User: The target is eukaryotic translation initiation factor 4E from Bdelloidea.

Target sequence: MTTSSIINLQMNTNNNSKTQSENIQDNKQEYSNSITSPINTRLEFPNQQQQQSNDDKLQLKNSWGTYFYKADKQRDWKQNVIYITSIGYIEDFWSFYTHTYGLRDLSNGSDYMLFKSGCLPMWEDVSSRGGGKWIITVDPKRRKRDLDGYWLHLMLLLIGDMFGANLSTYINGAVVSLRVKGDRLALWLKKIDDLNLIKAIGMKFKNLLNIPSNIQLVYEYHEPKFDDYNNEIRLIM

Starting minibinder: MRRLLSYFTSLFRIIQKTGNSVAGDILMLAADIMTDRGSFEDQKAKIERLRREVEEQDGDNEELLEILEEIYEEVKEQERRQ

The two are predicted to dock like this:
């Protein structure tokens, strides 16, 4: 088992989850003139609905990477982040969603992460430096019903670009974390100097997920900032 | 489940093409149904409200209304099994 950063991590599964960034500049988006095994599936079933539709797959506005984390106290946390697959089409998302464990089946100390291509799920990454995250804490007793729904809703909002163009550009991704003291659902943002913009994103996050008014959202900087009285600076709504 | 997934794809296409906010709300309802959130009564009430919102929109709403009707039938089928 190799130690690695996010990009170098290995999964216990084989390479079928390996993806590459959509890189249009050098390689021309050509396609997969690859040796893929799904060729056989495509040739077997001329479907009348397929022939009536010009759509092959629905391409998402952004490409996304998906990641899994499981705590291992003997290793640095970065070594425990495992890349799962890339999502560029809605069909890729459903394949990912239906073939991975639901949150109710994960152990405490586990995370799922969904981040735009080009953004690594670590605060040290240049995309997240100086930024922070909006966090919702969910009682672990409600994990099975509430958290699964919140996580699916958030992923759909992100891949569907539903925060709106003026807010969406500041969003790097999202993380759901299972913890004994309280599960967390976090929306990761770039550095934003305008506090009103941070608040607008948080308000939309809370509203679009229909988060009950009695549940607080907390914004934390990835690198904590402190006031003159040595209190950590946070936003709460 | 396979039919519900096809509704997600259709709804995504409509959202991408038009930015229709009611289609986004229907998508989130379908996600609620997939994750068993809300009572059947709550789900049916939300479907009726969304149908009304779709009917109030200008333009060709037939596809969204058909999706809502199929989601409603799915909810009724799940309720019958209970």
């Amino acid at each position: 088992m190799t130690t690695s950063s996010i990009i170098n991590l290995q999964m216990n599964t084989n390479n079928n989850s390996k993806t590459q960034s959509e890189n249009i500049q050098d390689n021309k988006q050509e396609y997969s003139n690859s040796i893929t095994s799904p060729i056989n599936t495509r040739l077997e079933f001329p479907n009348q609905q397929q022939q009536q539709s010009n759509d092959d797959k629905l391409q998402l506005k952004n490409s996304w990477g998906t990641y899994f984390y499981k705590a291992d106290k003997q290793r640095d946390w970065k070594q425990n982040v495992i890349y799962i697959t890339s999502i560029g089409y809605i069909e890729d998302f459903w394949s990912f969603y239906t073939h991975t464990y639901g949150l109710r089946d994960l152990s405490n100390g586990s995370d799922y992460m969904l981040f735009k291509s080009g953004c690594l799920p670590m605060w040290e990454d240049v995309s997240s430096r100086g930024g922070g995250k909006w966090i919702i804490t969910v009682d672990p007793k409600r994990r099975k019903r509430d958290l699964d729904g919140y996580w699916l809703h958030l992923m759909l909002l992100l891949i569907g670009d539903m925060f709106g163009a003026n807010l969406s550009t500041y969003i790097n991704g999202a993380v759901v974390s299972l913890r004994v003291k309280g599960d967390r659902l976090a929306l990761w943002l770039k550095k934003i100097d305008d506090l009103n913009l941070i608040k607008a994103i948080g308000m939309k996050f809370k509203n679009l997920l229909n988060i009950p008014s009695n549940i607080q959202l907390v914004y934390e900087y990835h690198e904590p900032k402190f006031d003159d009285y040595n209190n950590e600076i946070r936003l709460i709504m | 489940m396979r039919r519900l997934l096809s509704y997600f794809t259709s709804l995504f296409r409509i959202i991408q093409k038009t930015g229709n906010s009611v289609a986004g709300d229907i998508l989130m309802l379908a996600a609620d149904i997939m994750t068993d959130r809300g009572s059947f009564e709550d789900q049916k009430a939300k479907i009726e409200r969304l149908r009304r919102e779709v009917e109030e929109q200008d333009g060709d709403n037939e596809e969204l209304l058909e999706i809502l009707e199929e989601i409603y039938e799915e909810v009724k089928e799940q309720e019958r099994r209970q």

Reply: All structures and binding effects discussed here are computed, not measured.

User: Should the first trial, Leu27→Met, Asp32→Tyr and Thr35→Leu in binder helix 2, be considered a gain-of-binding variant?

Reply: No, it is predicted to lose much binding. Tyr32 cannot keep the aspartate's hydrogen bond to target His153, and Leu35 leaves target Asp148, Gly149 and Leu152 for Tyr97. Met27 adds target Leu157, but the pose shifts and other hydrogen bonds break. The larger side chains may fit poorly, though none is tested alone.

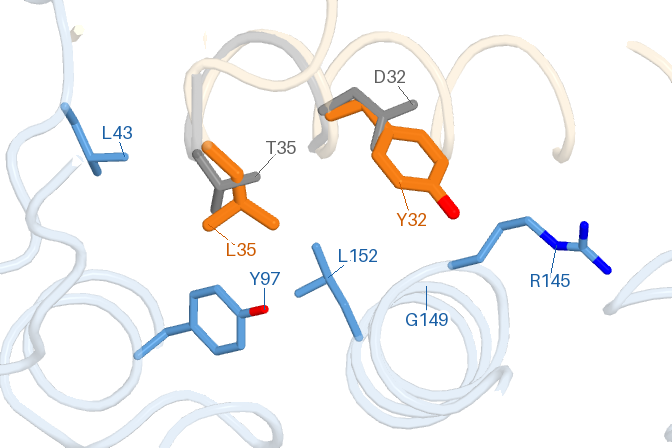
Thr35→Leu and Asp32→Tyr near target Tyr97, Gly149 and Leu152, with the old binder laid onto the new pose, old side chains gray, new ones orange and target residues blue. Dashes in these pictures mark polar contacts in a single prediction; a bond that most other predictions lack is treated as absent in the text.

User: Are Leu5→Val, Phe12→Tyr and Asp32→Ile expected to keep, gain or lose binding?

Reply: They are likely to lose a great deal, and no reliable pose emerges. In the baseline, helix 1 places Leu5 against target Trp94 and Phe12 in a hydrophobic pocket of target Leu58, Ile90, Leu156, Ile159, Gly160 and Met162. A tyrosine hydroxyl may be unwelcome there, and isoleucine cannot replace Asp32's hydrogen bond.

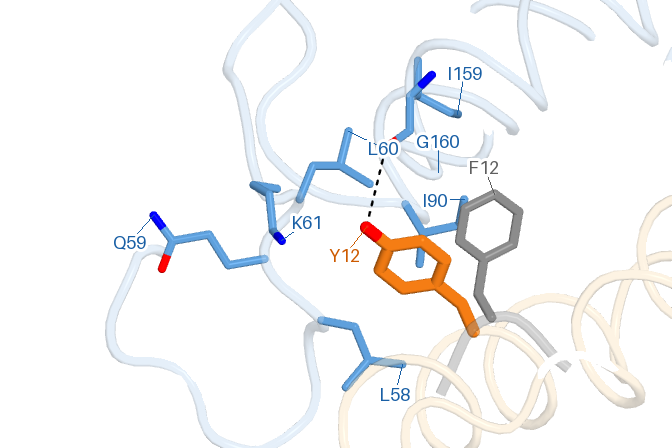
Phe12→Tyr with target Leu58, Ile90, Ile159 and Gly160.

User: Does the variant with Phe12→Ala and Arg37→Lys retain less affinity than the baseline?

Reply: Yes, far less is predicted, again without a dependable pose. Alanine would leave the Phe12 pocket largely empty, a plausible cause. However, Arg37, in the loop after helix 2, normally rests on target Gly149 and Tyr150, and its replacement may contribute.

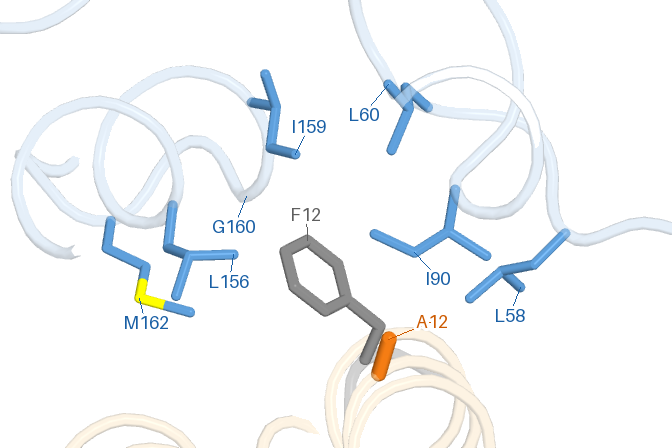
Phe12→Ala with target Leu58, Ile90, Leu156 and Met162.

User: Do Ile15→Thr and Asp36→Ala make the binder stickier?

Reply: No, it is modelled as about equally sticky. Threonine only grazes target Met162, where Ile15 of helix 1 packs, and loop position 36 has no lasting contact either way. Binder Gln16 moves its hydrogen bond from the backbone of target Gln59 to that of Gly160. Close packing at 15 seems dispensable.

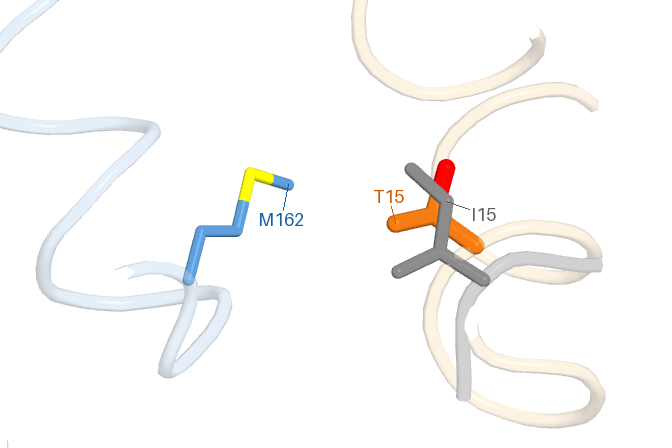
Ile15→Thr beside target Met162.

User: Is Gly24→Gln with Arg37→Phe worth synthesizing if my goal is tighter binding?

Reply: Yes, it is predicted to bind better and becomes the baseline. Gln24 gives helix 2 a contact with target Met162 that glycine lacks. Phe37 keeps target Gly149 and Tyr150 and adds Asp146, while binder Met28 and Met34 gain packing too. The ring may cover this surface better than a flexible arginine, but either mutation could be responsible.

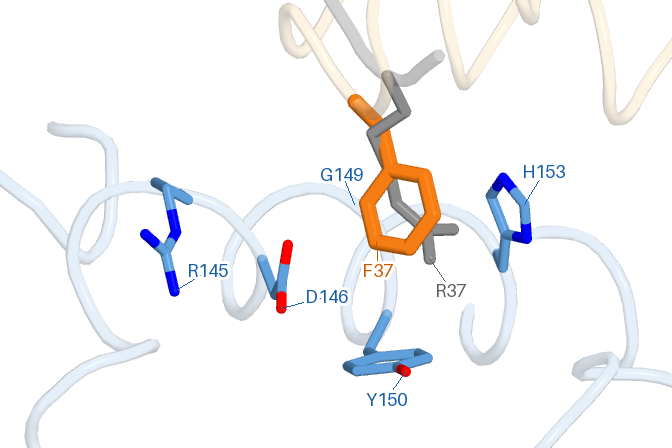
Arg37→Phe with target Asp146, Gly149 and Tyr150.

User: Do Leu5→Ile, Phe8→Met and Met28→Leu amount to a gain of binding?

Reply: Yes, a gain is predicted, and all three carry forward into the baseline. Ile5 and Met8 in helix 1 stay on target Trp94, and binder Thr9 gains a hydrogen bond to it. Leu28 in helix 2 keeps target Leu157 and His153, including a backbone hydrogen bond to the histidine. Positions 8 and 28 actually lose touch with target Leu156, and 28 with Met162, so the benefit may lie in better fit.

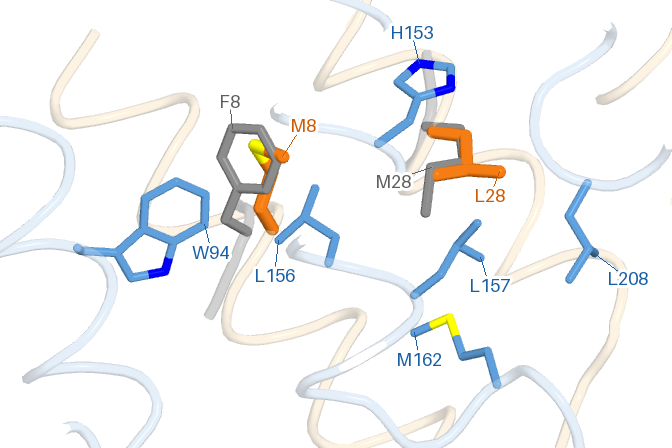
Met28→Leu and Phe8→Met with target Trp94, His153, Leu156 and Leu157.

User: What is expected of Ile5→Asn, Gln24→Met and Leu27→Trp: binding kept, gained or lost?

Reply: A large loss is likely. Polar Asn5 lets go of target Trp94. Met24 spreads from target Met162 to Leu157 and Leu208, and Trp27 adds Ile90 to the leucine's Leu156 and Met162. Yet the pose shifts, Thr9's hydrogen bond breaks, and Phe12 loses part of its pocket. The bulky tryptophan may be crowding Phe12.

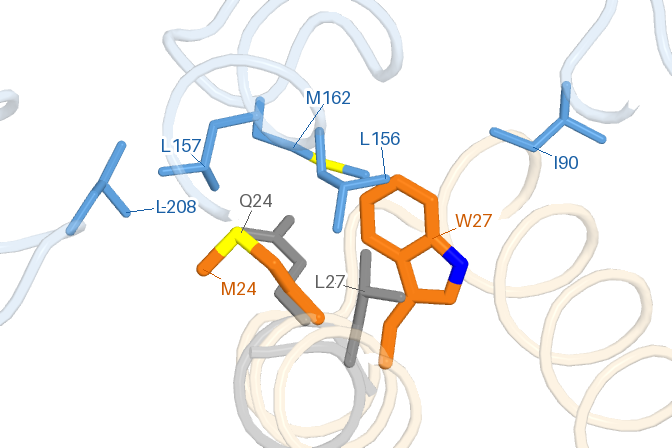
Leu27→Trp and Gln24→Met with target Ile90, Leu156, Met162 and Leu208.

User: Do Asp32→Ser and Arg81→Ala leave less affinity than the baseline has?

Reply: No, computed affinity is about the same. Serine preserves the hydrogen bond to target His153, suggesting that a small polar group suffices without a negative charge. Position 81, in helix 4, stays out of the interface.

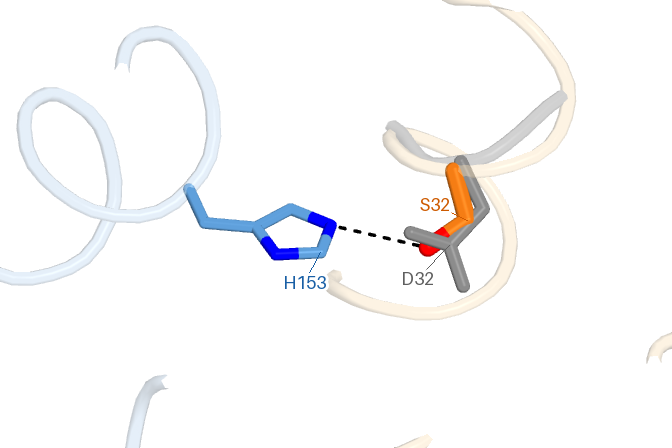
Asp32→Ser beside target His153.

User: Is the binder stickier with Leu27→Gln and Leu28→Gln?

Reply: No, it is predicted to be less sticky. Gln27 keeps target Leu156 but loses Met162. Gln28 hydrogen bonds to target His153 and Asn210 but gives up Leu157, and binder Gln16 and Asp32 lose their hydrogen bonds. The new polar contacts apparently do not repay the cost of placing amides on a greasy surface.

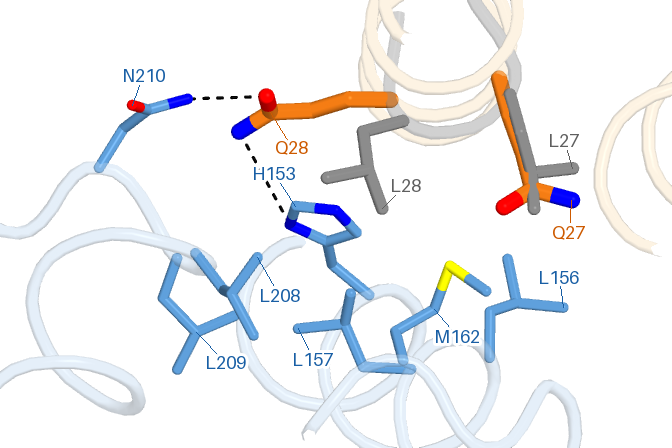
Leu28→Gln and Leu27→Gln with target His153, Leu156, Leu157 and Asn210.

User: For tighter binding, is Leu27→Ala with Asp32→Ser worth making?

Reply: Probably not, as predicted binding is unchanged. Ser32 still bonds to target His153, while Ala27 no longer reaches Leu156 or Met162. Binder Met8 picks up target Leu156, perhaps compensating. Leu27's packing therefore looks expendable, which hints that the preceding loss reflects added polarity or the change at 28.

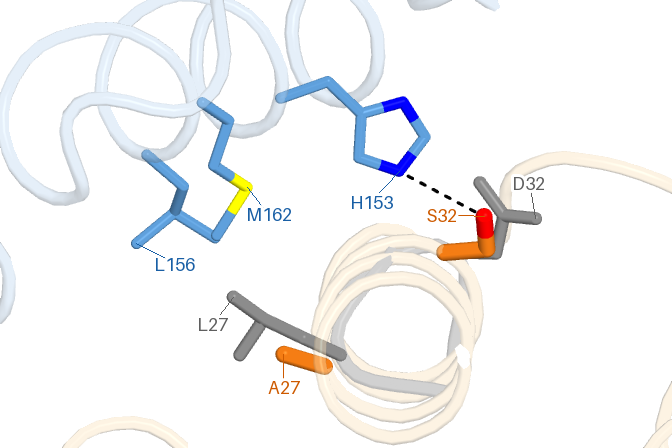
Asp32→Ser and Leu27→Ala with target His153, Leu156 and Met162.

User: Should Gln16→Lys with Asp32→Ser count as a gain-of-binding variant?

Reply: No, the prediction is neutral. Lys16 in helix 1 loses the glutamine's packing on target Leu58 but still donates a hydrogen bond to the Gln59 backbone, which either side chain can do. Ser32 again holds target His153.

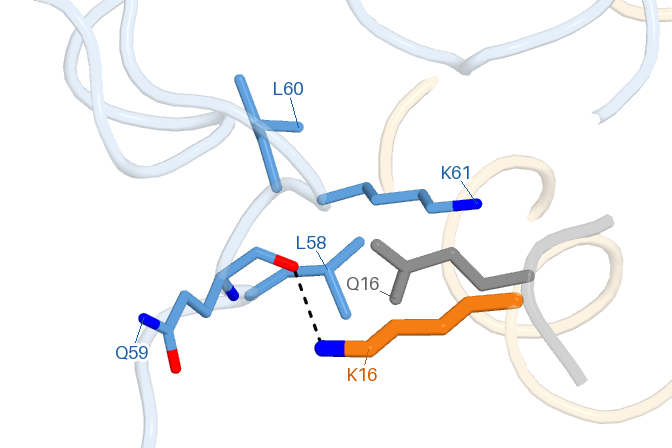
Gln16→Lys with target Leu58 and Gln59.

User: Would Thr9→Asp, Ile15→Leu and Met34→Asp keep, gain or lose binding?

Reply: They are likely to keep it. Asp9 preserves the hydrogen bond to target Trp94, and Leu15 still meets Met162. In helix 2, Asp34 trades methionine's packing on target Trp94, Tyr97 and Leu152 for a hydrogen bond to Tyr97. Binder Ile5 gains target Tyr97 and Thr98, which may offset the lost packing.

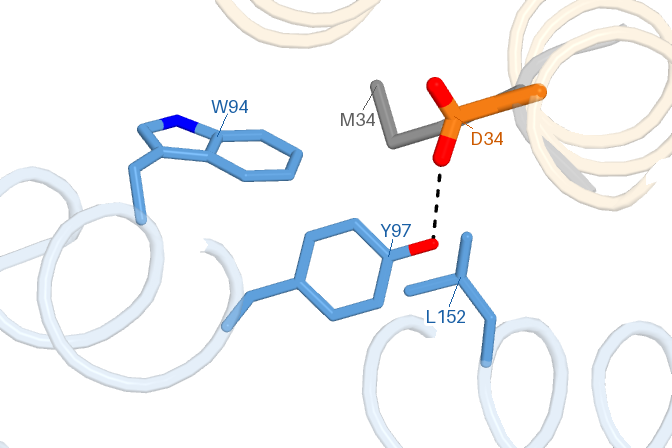
Met34→Asp with target Trp94, Tyr97 and Leu152.

User: Does the combination of Met8→Leu, Phe12→Leu and Thr35→Asn retain less affinity?

Reply: Yes, less is predicted. Leu8 stays on target Trp94, but Leu12 touches only Ile90 of its pocket. Asn35 bonds to target Tyr97, giving up threonine's packing on Asp148, Gly149 and Leu152 and its backbone hydrogen bond to Arg104. Binder Phe37 also loses target Asp146 and Tyr150. Both an underfilled pocket and the loosened end of helix 2 could matter.

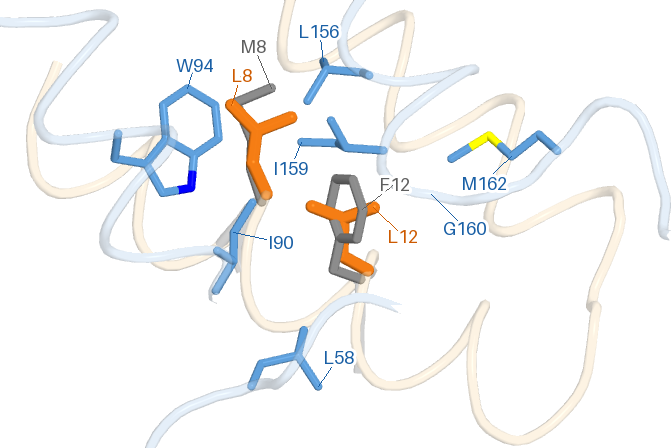
Phe12→Leu and Met8→Leu with target Ile90, Trp94 and Leu156.

User: Do Ile5→Lys, Phe12→Val and Phe37→Ile make it stickier?

Reply: No, the modelled binder is less sticky. Lys5 still lies on target Trp94 and adds Thr98, but Val12 reaches only Leu58. Ile37 exchanges target Asp146 and Tyr150 for Gly149. Both smaller side chains seem to cover less than the rings they replace, though their effects cannot be separated.

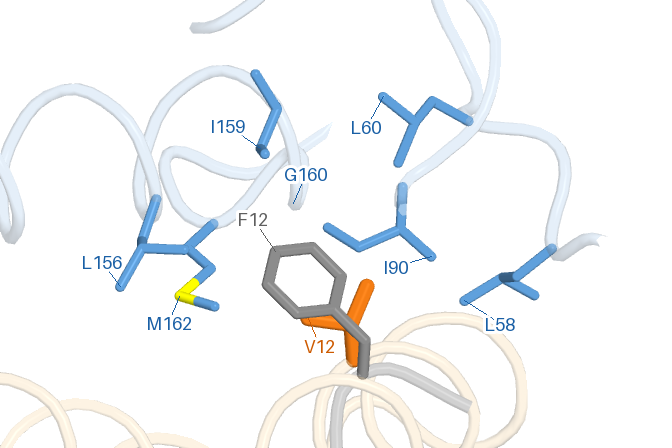
Phe12→Val with target Leu58, Ile90, Leu156 and Met162.

User: Is Asp32→Ser with Glu55→Arg worth synthesizing for a tighter binder?

Reply: Probably not, since computed binding hardly changes. Ser32 maintains the bond to target His153, and Phe37's added contacts with target Gly149 and His153 bring no evident benefit. The charge reversal at 55, in helix 3, lies outside the interface.

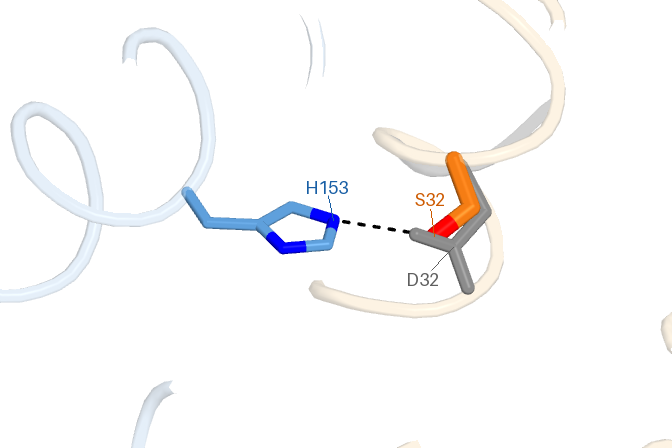
Asp32→Ser next to target His153.

User: Is the variant with Met8→Phe, Ile15→Glu and Leu28→His a gain-of-binding one?

Reply: No, a large loss is predicted. Phe8 keeps target Trp94 and regains Leu156. Glu15 leaves target Met162 and merely brushes Gly160, while His28 keeps Leu157 but loses both packing and the backbone hydrogen bond with His153. The starting design accommodates Phe8, so I suspect the charge at 15 or the polar ring at 28.

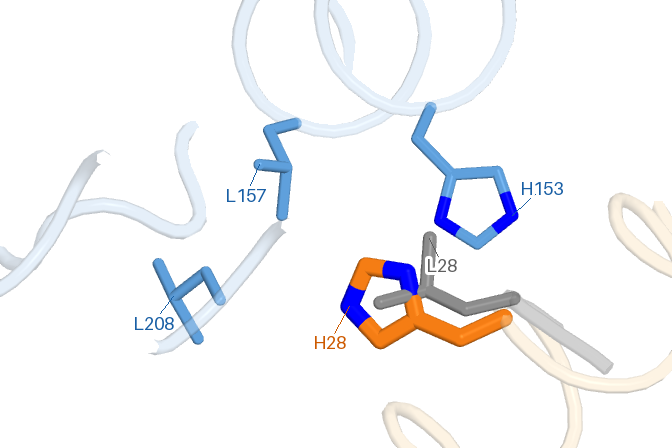
Leu28→His with target His153, Leu157 and Leu208.

User: Are Asp25→Gln and Asp32→Ser expected to keep, gain or lose binding?

Reply: They are likely to keep it. Position 25 sits in helix 2 but makes no stable target contact with either side chain, and Ser32 once more stands in for aspartate at target His153.

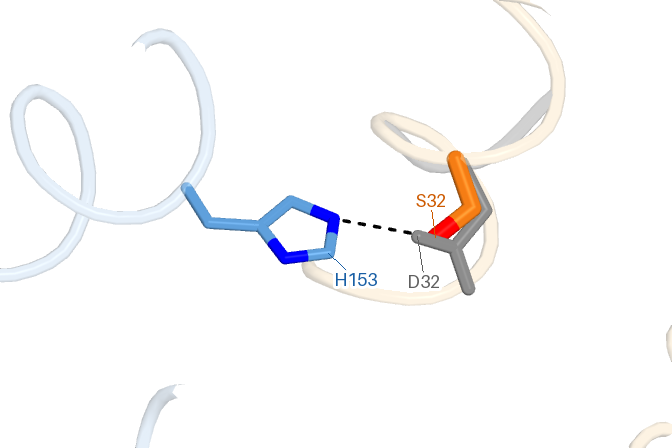
Asp32→Ser alongside target His153.

User: Which design is best overall, and what does this target want?

Reply: The best is the baseline from the sixth trial, carrying Leu5→Ile, Phe8→Met, Gly24→Gln, Met28→Leu and Arg37→Phe. It is predicted to bind better than the start, with a confidently modelled interface.

Final sequence: MRRLISYMTSLFRIIQKTGNSVAQDILLLAADIMTDFGSFEDQKAKIERLRREVEEQDGDNEELLEILEEIYEEVKEQERRQ

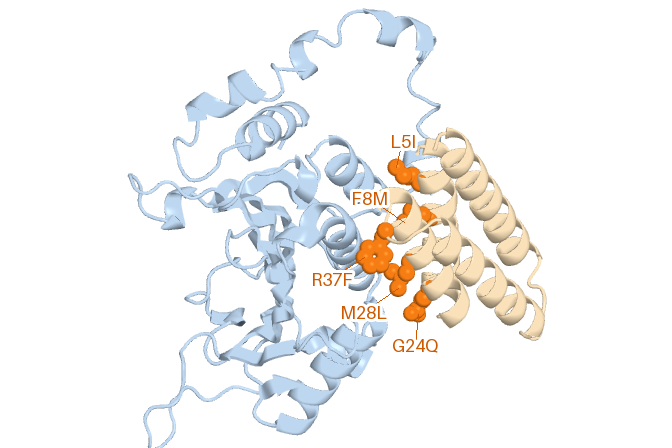
The final complex, with the target pale blue, the binder pale orange and side chains that differ from the start as orange spheres.

The predictions favor phenylalanine at binder position 12, filling the pocket around target Ile90, Leu156 and Met162. Every variant replacing it fares worse, although each carries other mutations. They also favor hydrophobic side chains at 5 and 8 on target Trp94, with a hydrogen-bonding partner at 9.

Further along the binder, they favor Gln24 on target Met162, Leu28 against His153 and Leu157, aspartate or serine at 32 for His153, compact Thr35 near Gly149, and Phe37 on Asp146 and Tyr150. Binder positions 16 and 34 tolerate the polar replacements tried, and 27 can shrink to alanine.

The changes to avoid, judging from combined mutations, are bulk or polarity at 27, polar side chains at 28, glutamate at 15, and larger residues at 32 or 35. Mutations outside the interface bring no predicted gain.